Biochemist: The target is an IrrE N-terminal-like domain-containing protein from Bacillota: MGDDIPKIVNRLIKKHGTNNPFDLCKCLGYTVLFCELPDCTNGFYQYVIRNNIIYINNDRSEREQHIICGHELGHGILHKKTNSIYLDTRTFFKTSTFETEADRFSAELLIREDVKNFEGLCIHRIAKILNVPERFVELKYQ

The starting binder is a nanobody, numbered sequentially: DVQLQASGGGSVQAGGSLRLSCVASQNLEDIPLVGWYRQVPGSQRERVALIFFGKAYYAGSVEGRFTISRDNAKNSIYLQMNNLKPEDSAVYYCRALLFGEYWGQGTQVTVSS

Structure prediction before any mutation:
């Protein structure tokens, strides 16, 4: 996990005044499309003909779509001009560096609370409070 | 814009076969998702088969009977439909996802008992 990811996210939030991934996409000129995708696919990021495009499975809840958008924006910022697929049940490598970095980016973007707010709570409880996957809590605070 | 032209529909008896073709107005090579959907009047359009980054996916009702393929040299998408059933009767639409969602005009498939 790169030490630079929290700094990159903090700069984006400061520069644009928001941690909402959809607002950031507008600020950065990313196109976001909600479309029908295979059930195992949360979304994907494509760079083609100088365009940054994020595709989000329209069969996901609104909160899930925020998480997916943050993940795909992470690919656009950290893994520039590559094509990436976000799978919800399968990955070529569950510990893939690229996917872990994109998850870390999204976690840093969506979780702005200090860890001190959650002293004595287990990861499961923190994830429920924040309405994010447990993995995001692990990536943000561990 | 991508224009898609579907063809190959027709009438066939149950158990028969048809092959649908869809020709694109531009190169399909960089298109991450192509597919076939079908619609019966009064119902929502439903997924039949798609190719997503080189992997094929099928609706359960057609798996084992239908095969989707792509020929990038001919800018074409195909659906081979074998062992057709009356329930397969519908208008079939091809789909491409590139900068947006593009659909063909549809081709009618009618399977009689």
């Amino acid at each position: 996990m790169g030490d630079d990811i929290p700094k990159i996210v903090n700069r984006l939030i400061k520069k644009h005044g928001t941690n909402n991934p959809f607002d950031l996409c507008k600020c950065l000129g990313y196109t976001v499309l909600f479309c029908e995708l295979p059930d195992c696919t949360n979304g994907f990021y494509q760079y083609v003909i100088r365009n940054n495009i994020i595709y989000i499975n329209n069969d996901r809840s609104e909160r899930e779509q925020h998480i997916i958008c943050g993940h795909e924006l992470g690919h656009g910022i950290l893994h520039k001009k590559t094509n990436s697929i976000y799978l919800d049940t399968r990955t070529f490598f569950k510990t893939s560096t690229f996917e872990t970095e994109a998850d870390r980016f999204s976690a840093e973007l969506l979780i702005r609370e200090d860890v001190k707010n959650f002293e004595g709570l287990c990861i499961h409880r923190i994830a429920k409070i924040l309405n994010v996957p447990e993995r995001f809590v692990e990536l943000k605070y561990q | 814009d991508v224009q898609l032209q579907a063809s190959g529909g027709g009438s066939v008896q149950a158990g028969g076969s048809l092959r649908l073709s869809c020709v694109a107005s531009q190169n399909l090579e960089d298109i991450p998702l192509v597919g076939w959907y079908r619609q019966v009047p009064g119902s929502q359009r439903e997924r039949v088969a798609l190719i997503f980054f080189g992997k094929a996916y099928y609706a359960g009702s057609v798996e084992g009977r239908f095969t989707i393929s792509r020929d990038n040299a001919k800018n074409s998408i195909y659906l081979q439909m074998n062992n057709l059933k009356p329930e397969d009767s519908a208008v079939y639409y091809c789909r491409a996802l590139l900068f947006g969602e593009y659909w063909g005009q549809g081709t009618q498939v009618t399977v009689s008992s």

Where do they meet?

Structural biologist: On target strands bearing Phe44, Val48, Tyr55 and Ile85, and loops bearing Glu36 and Pro38. All structures and binding effects here are computed, not measured.

Biochemist: Binder Phe53 in CDR2 touches target Phe44 and Ile85; Leu97 in CDR3 touches target Cys35, Phe44 and Tyr55. Does Phe53Arg with Leu97Phe hurt binding?

Structural biologist: Yes, predicted binding drops, and no reliable pose emerges. Added charge or bulk may disturb this greasy patch. The starting design remains the incumbent.

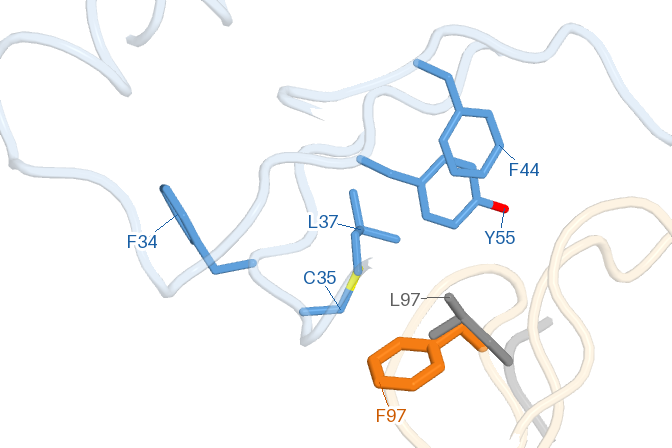
Leu97Phe near target Cys35, Phe44 and Tyr55, with the old side chain gray, the new orange and target residues blue. These views use one predicted model apiece and draw its polar contacts as dashes; some don't hold up in repeat predictions, and the text doesn't count them.

Biochemist: In CDR2, Phe52 contacts target Pro38, Thr41, Phe44 and Ile85. Would Phe52Gly with Leu97Ile disrupt binding?

Structural biologist: Yes, severely in the prediction, leaving the pose uncertain. Losing the ring may open a cavity, though isoleucine's branching could also matter.

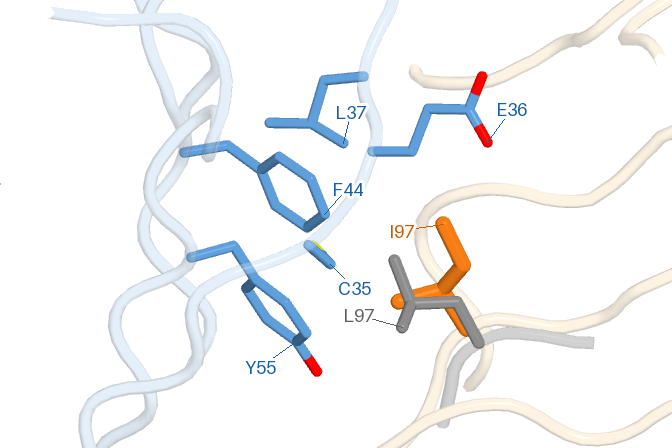
Leu97Ile near target Cys35, Phe44 and Tyr55.

Biochemist: Is Phe52Leu alone, at that same patch, deleterious?

Structural biologist: No, it is predicted to be advantageous and becomes the incumbent. Leucine keeps target Phe44 and Ile85, while binder Asp30, Leu50 and Phe53 gain target Val48, Pro38 and Asn83, respectively. A smaller hydrophobe may let its neighbours settle closer.

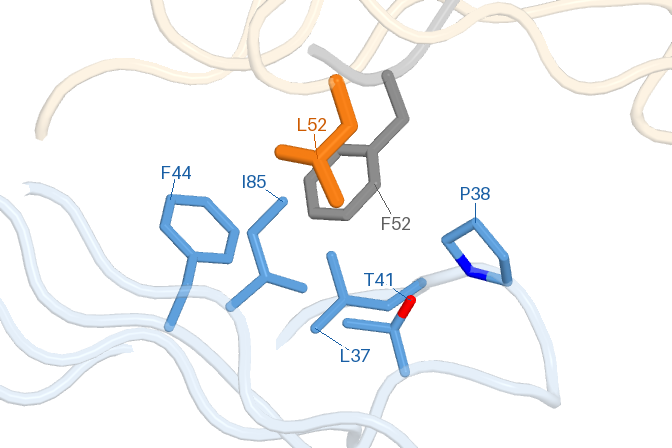
Phe52Leu near target Thr41, Phe44 and Ile85.

Biochemist: CDR2's Tyr57 lies against target Pro38 and Cys40, and CDR3's Phe99 against target Asn51 and Ile53. Can I order Tyr57Trp with Phe99Tyr without losing binding?

Structural biologist: Yes, binding should hold steady in the model. Tryptophan keeps only Pro38, and tyrosine adds a hydrogen bond to Asn51, without net benefit. The incumbent stays.

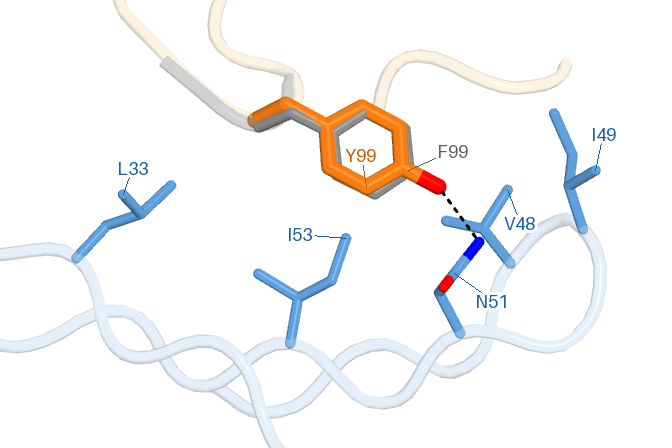
Phe99Tyr near target Asn51 and Ile53.

Biochemist: CDR1's Asp30 has a backbone hydrogen bond with target Gln46 and touches Val48. Does Asp30Glu hurt?

Structural biologist: No, predicted binding is essentially unchanged, so Asp30 stays. Glutamate preserves the charge and the bond, though the Val48 contact goes.

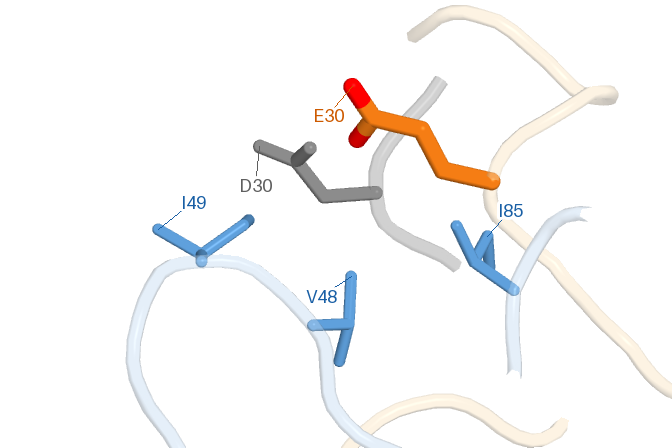
Asp30Glu near target Val48 and Ile49.

Biochemist: Leu50 in CDR2 rests on target Pro38. Would Leu50Phe disrupt binding?

Structural biologist: Yes, modelled binding weakens. The ring reaches Pro38, but binder Tyr57 loses that contact, suggesting crowding.

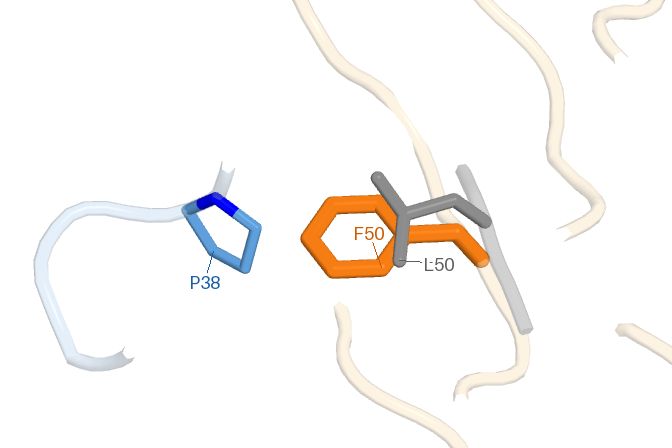
Leu50Phe near target Pro38.

Biochemist: Is Phe99Tyr alone, beside target Asn51 and Ile53, deleterious?

Structural biologist: No, it is predicted to be neutral and is not kept. Both contacts persist, and a backbone hydrogen bond with target Tyr55 appears. The hydroxyl seems to add little.

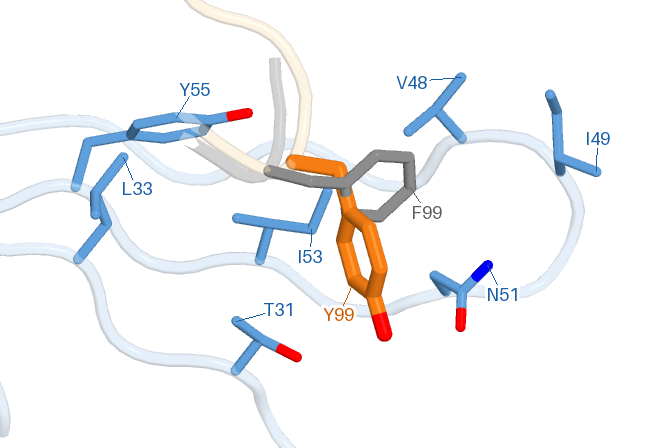
Phe99Tyr near target Asn51, Ile53 and Tyr55.

Biochemist: Leu52 nestles against target Phe44 and Ile85. Can I safely order Leu52Val?

Structural biologist: No, predicted binding falls sharply, with no dependable pose. Valine, shorter and branched next to the backbone, probably cannot fill the space as leucine or phenylalanine does.

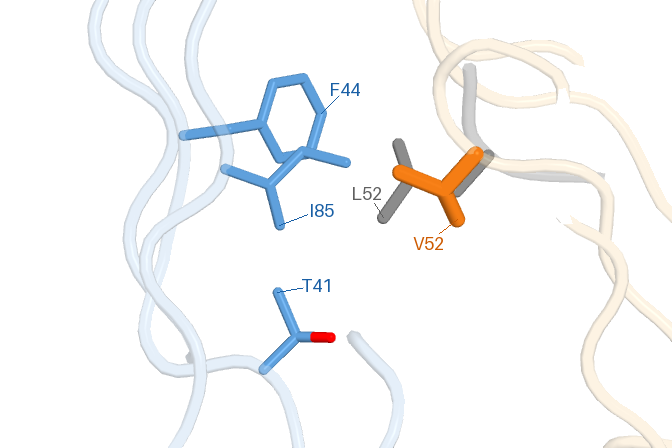
Leu52Val near target Thr41, Phe44 and Ile85.

Biochemist: CDR3's Arg95 forms a salt bridge with target Glu36 and hydrogen-bonds to its backbone. Does Arg95His hurt, paired with Asp30Leu by target Gln46 and Val48?

Structural biologist: Yes, the pair hurts predicted binding. Leu30 keeps the Gln46 bond, but His95 makes no lasting contact. I suspect the lost salt bridge, since histidine is shorter and mostly uncharged.

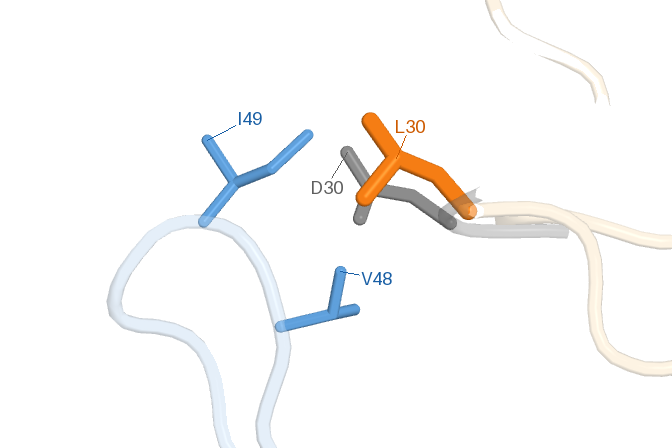
Asp30Leu near target Val48 and Ile49.

Biochemist: Phe53 touches target Phe44, Asn83 and Ile85; Tyr57 touches target Pro38 and Cys40. Would Phe53Leu with Tyr57Gly disrupt binding?

Structural biologist: Yes, computed binding suffers. Leu53 trades Phe44 for target Ser84, and Gly57 has no stable partner. Uncovering Pro38 may be costly, but this candidate cannot separate the two effects.

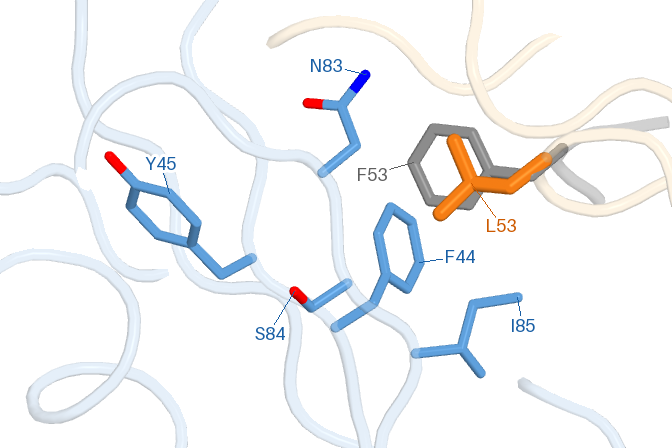
Phe53Leu near target Phe44, Asn83, Ser84 and Ile85.

Biochemist: Is Phe53Ala alone, removing the ring from that patch, deleterious?

Structural biologist: No, it is neutral in the prediction, although alanine holds no contact. The ring seems dispensable, which casts suspicion on Gly57 in the previous candidate. The incumbent stands.

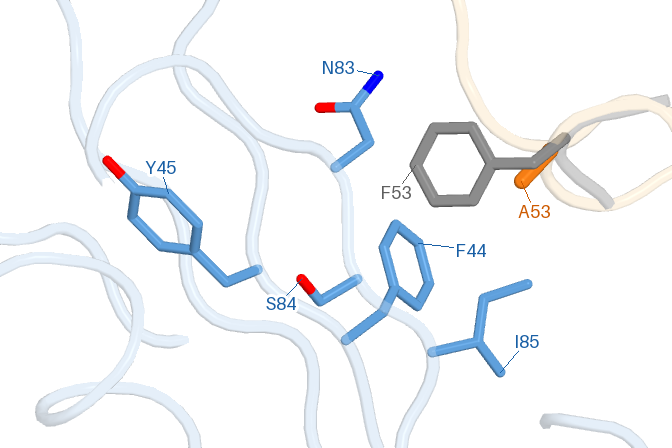
Phe53Ala near target Phe44, Asn83 and Ile85.

Biochemist: CDR2's Lys55 has no regular partner, while Phe99 touches target Asn51 and Ile53. Can I order Lys55Arg with Phe99Gly without worry?

Structural biologist: Yes, predicted binding improves, giving a new incumbent. Arg55 also lacks a partner, Gly99 makes a backbone hydrogen bond with target Tyr55, and binder Leu52 gains target Thr41. Glycine may relax the loop, but neither substitution can be credited alone.

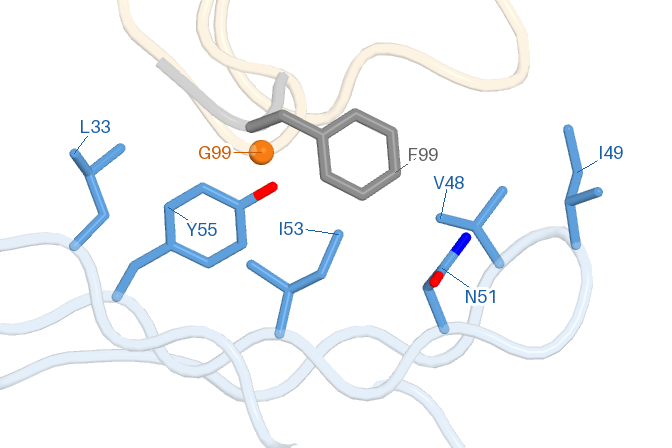
Phe99Gly near target Asn51, Ile53 and Tyr55.

Biochemist: Leu50 contacts target Pro38, and Leu52 now contacts target Pro38, Thr41 and Phe44. Does Leu50Arg with Leu52Asp hurt?

Structural biologist: Yes, badly in the model. Both touch only Pro38, the pose shifts, and CDR1 loses its contacts with target Gln46. Burying charges against this largely nonpolar surface is probably expensive.

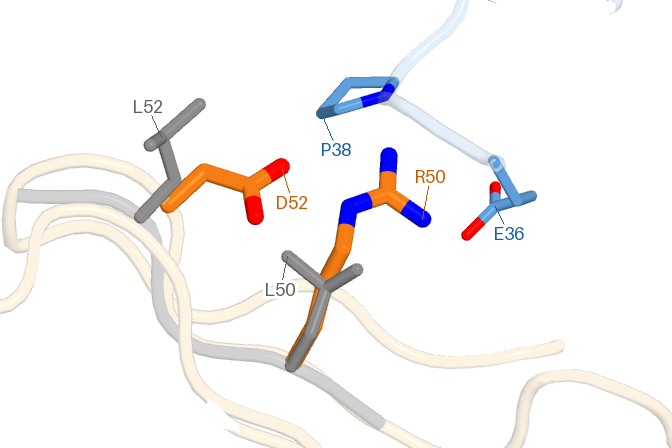
Leu50Arg and Leu52Asp near target Glu36 and Pro38, with the incumbent overlaid on the candidate's pose.

Biochemist: Asp30 still meets target Gln46 and Val48, and Tyr57 meets target Pro38 and Cys40. Would Asp30Leu with Tyr57His disrupt binding?

Structural biologist: No, the pair enhances predicted binding and becomes the incumbent. Leu30 keeps both contacts, and His57 keeps Pro38. Leucine may suit the greasy Val48, while histidine still offers the proline a ring.

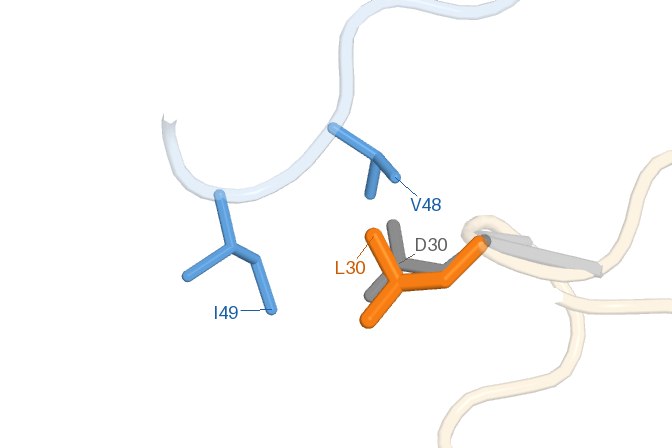
Asp30Leu near target Val48 and Ile49.

Biochemist: Gly99 has just its backbone bond with target Tyr55. Is Gly99Leu deleterious?

Structural biologist: Yes, predicted binding declines. Leucine keeps that bond and adds target Val48, Asn51 and Ile53, so contacts don't explain the loss. The loop may prefer glycine's backbone freedom.

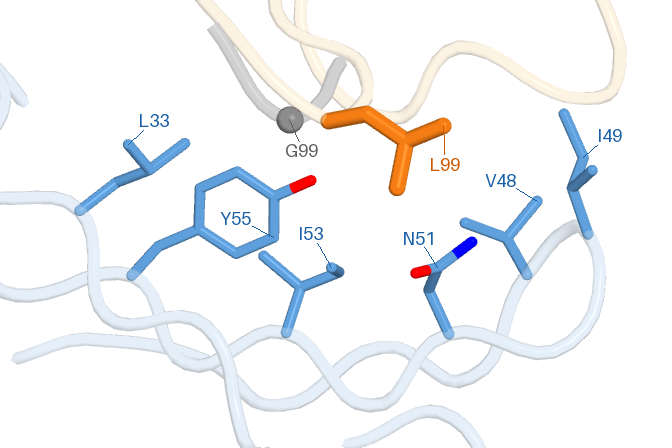
Gly99Leu near target Val48, Asn51, Ile53 and Tyr55.

Biochemist: Leu30 meets target Gln46 and Val48. Can I safely order the reversion Leu30Asp?

Structural biologist: No, modelled binding drops despite the same contacts. This isolates leucine's benefit, plausibly because a carboxylate is costly to strip of water beside Val48.

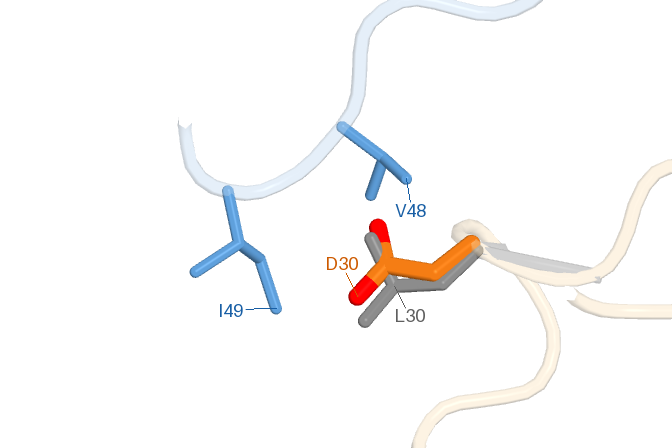
Leu30Asp near target Val48 and Ile49.

Biochemist: Phe53 touches target Phe44 and Asn83, and CDR3's Gly100 grazes target Leu33. Does Phe53Met with Gly100Ala hurt?

Structural biologist: No, predicted binding is essentially unchanged, so the incumbent stays. Methionine keeps both contacts and adds target Ile85; alanine only brushes Leu33. Position 53 again looks tolerant.

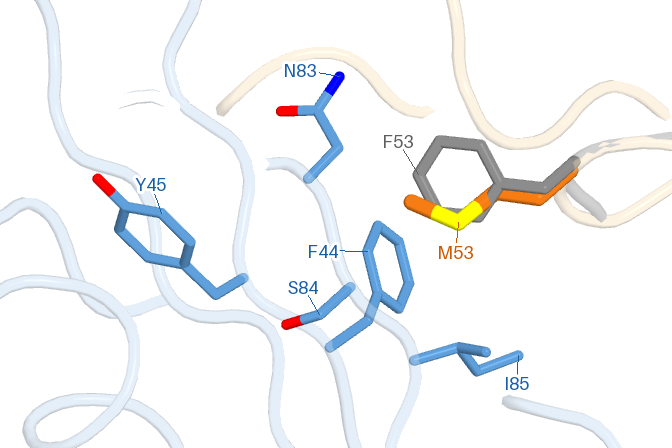
Phe53Met near target Phe44, Asn83 and Ile85.

Biochemist: Which design is best overall?

Structural biologist: The one carrying Asp30Leu, Phe52Leu, Lys55Arg, Tyr57His and Phe99Gly: DVQLQASGGGSVQAGGSLRLSCVASQNLELIPLVGWYRQVPGSQRERVALILFGRAHYAGSVEGRFTISRDNAKNSIYLQMNNLKPEDSAVYYCRALLGGEYWGQGTQVTVSS

Its predicted binding is far better than the starting design's, with a confidently modelled interface.

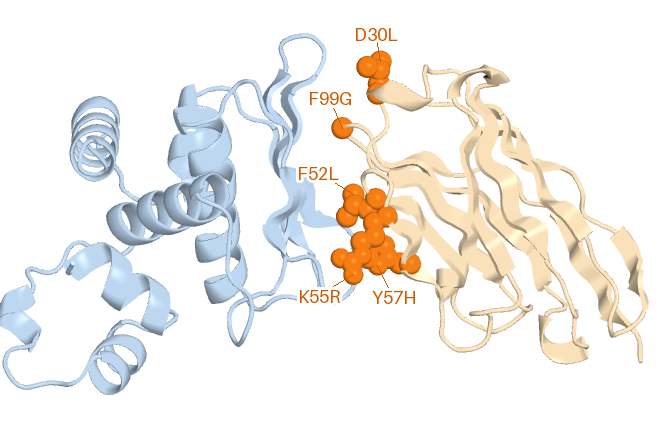
The final complex, with the target pale blue, the binder pale orange and side chains differing from the start as orange spheres.

Biochemist: What does this target want from a binder?

Structural biologist: The predictions favor well-fitted hydrophobes: leucine at binder position 52 against target Phe44 and Ile85, at 30 beside target Val48, and at 50 on target Pro38, with a ring at 57. Binder Leu97, against target Cys35 and Tyr55, is worth keeping, though it changes only in paired substitutions.

They also favor retaining binder Arg95, which joins framework Arg47 and Tyr37 around target Glu36, and the backbone bonds from binder positions 30 and 99 to target Gln46 and Tyr55. Glycine suits 99, while 53 tolerates alanine.

They argue against acids at 30, a bulky ring at 50, short side chains at 52, charging 50 and 52 together, and assuming that more contacts will improve predicted binding.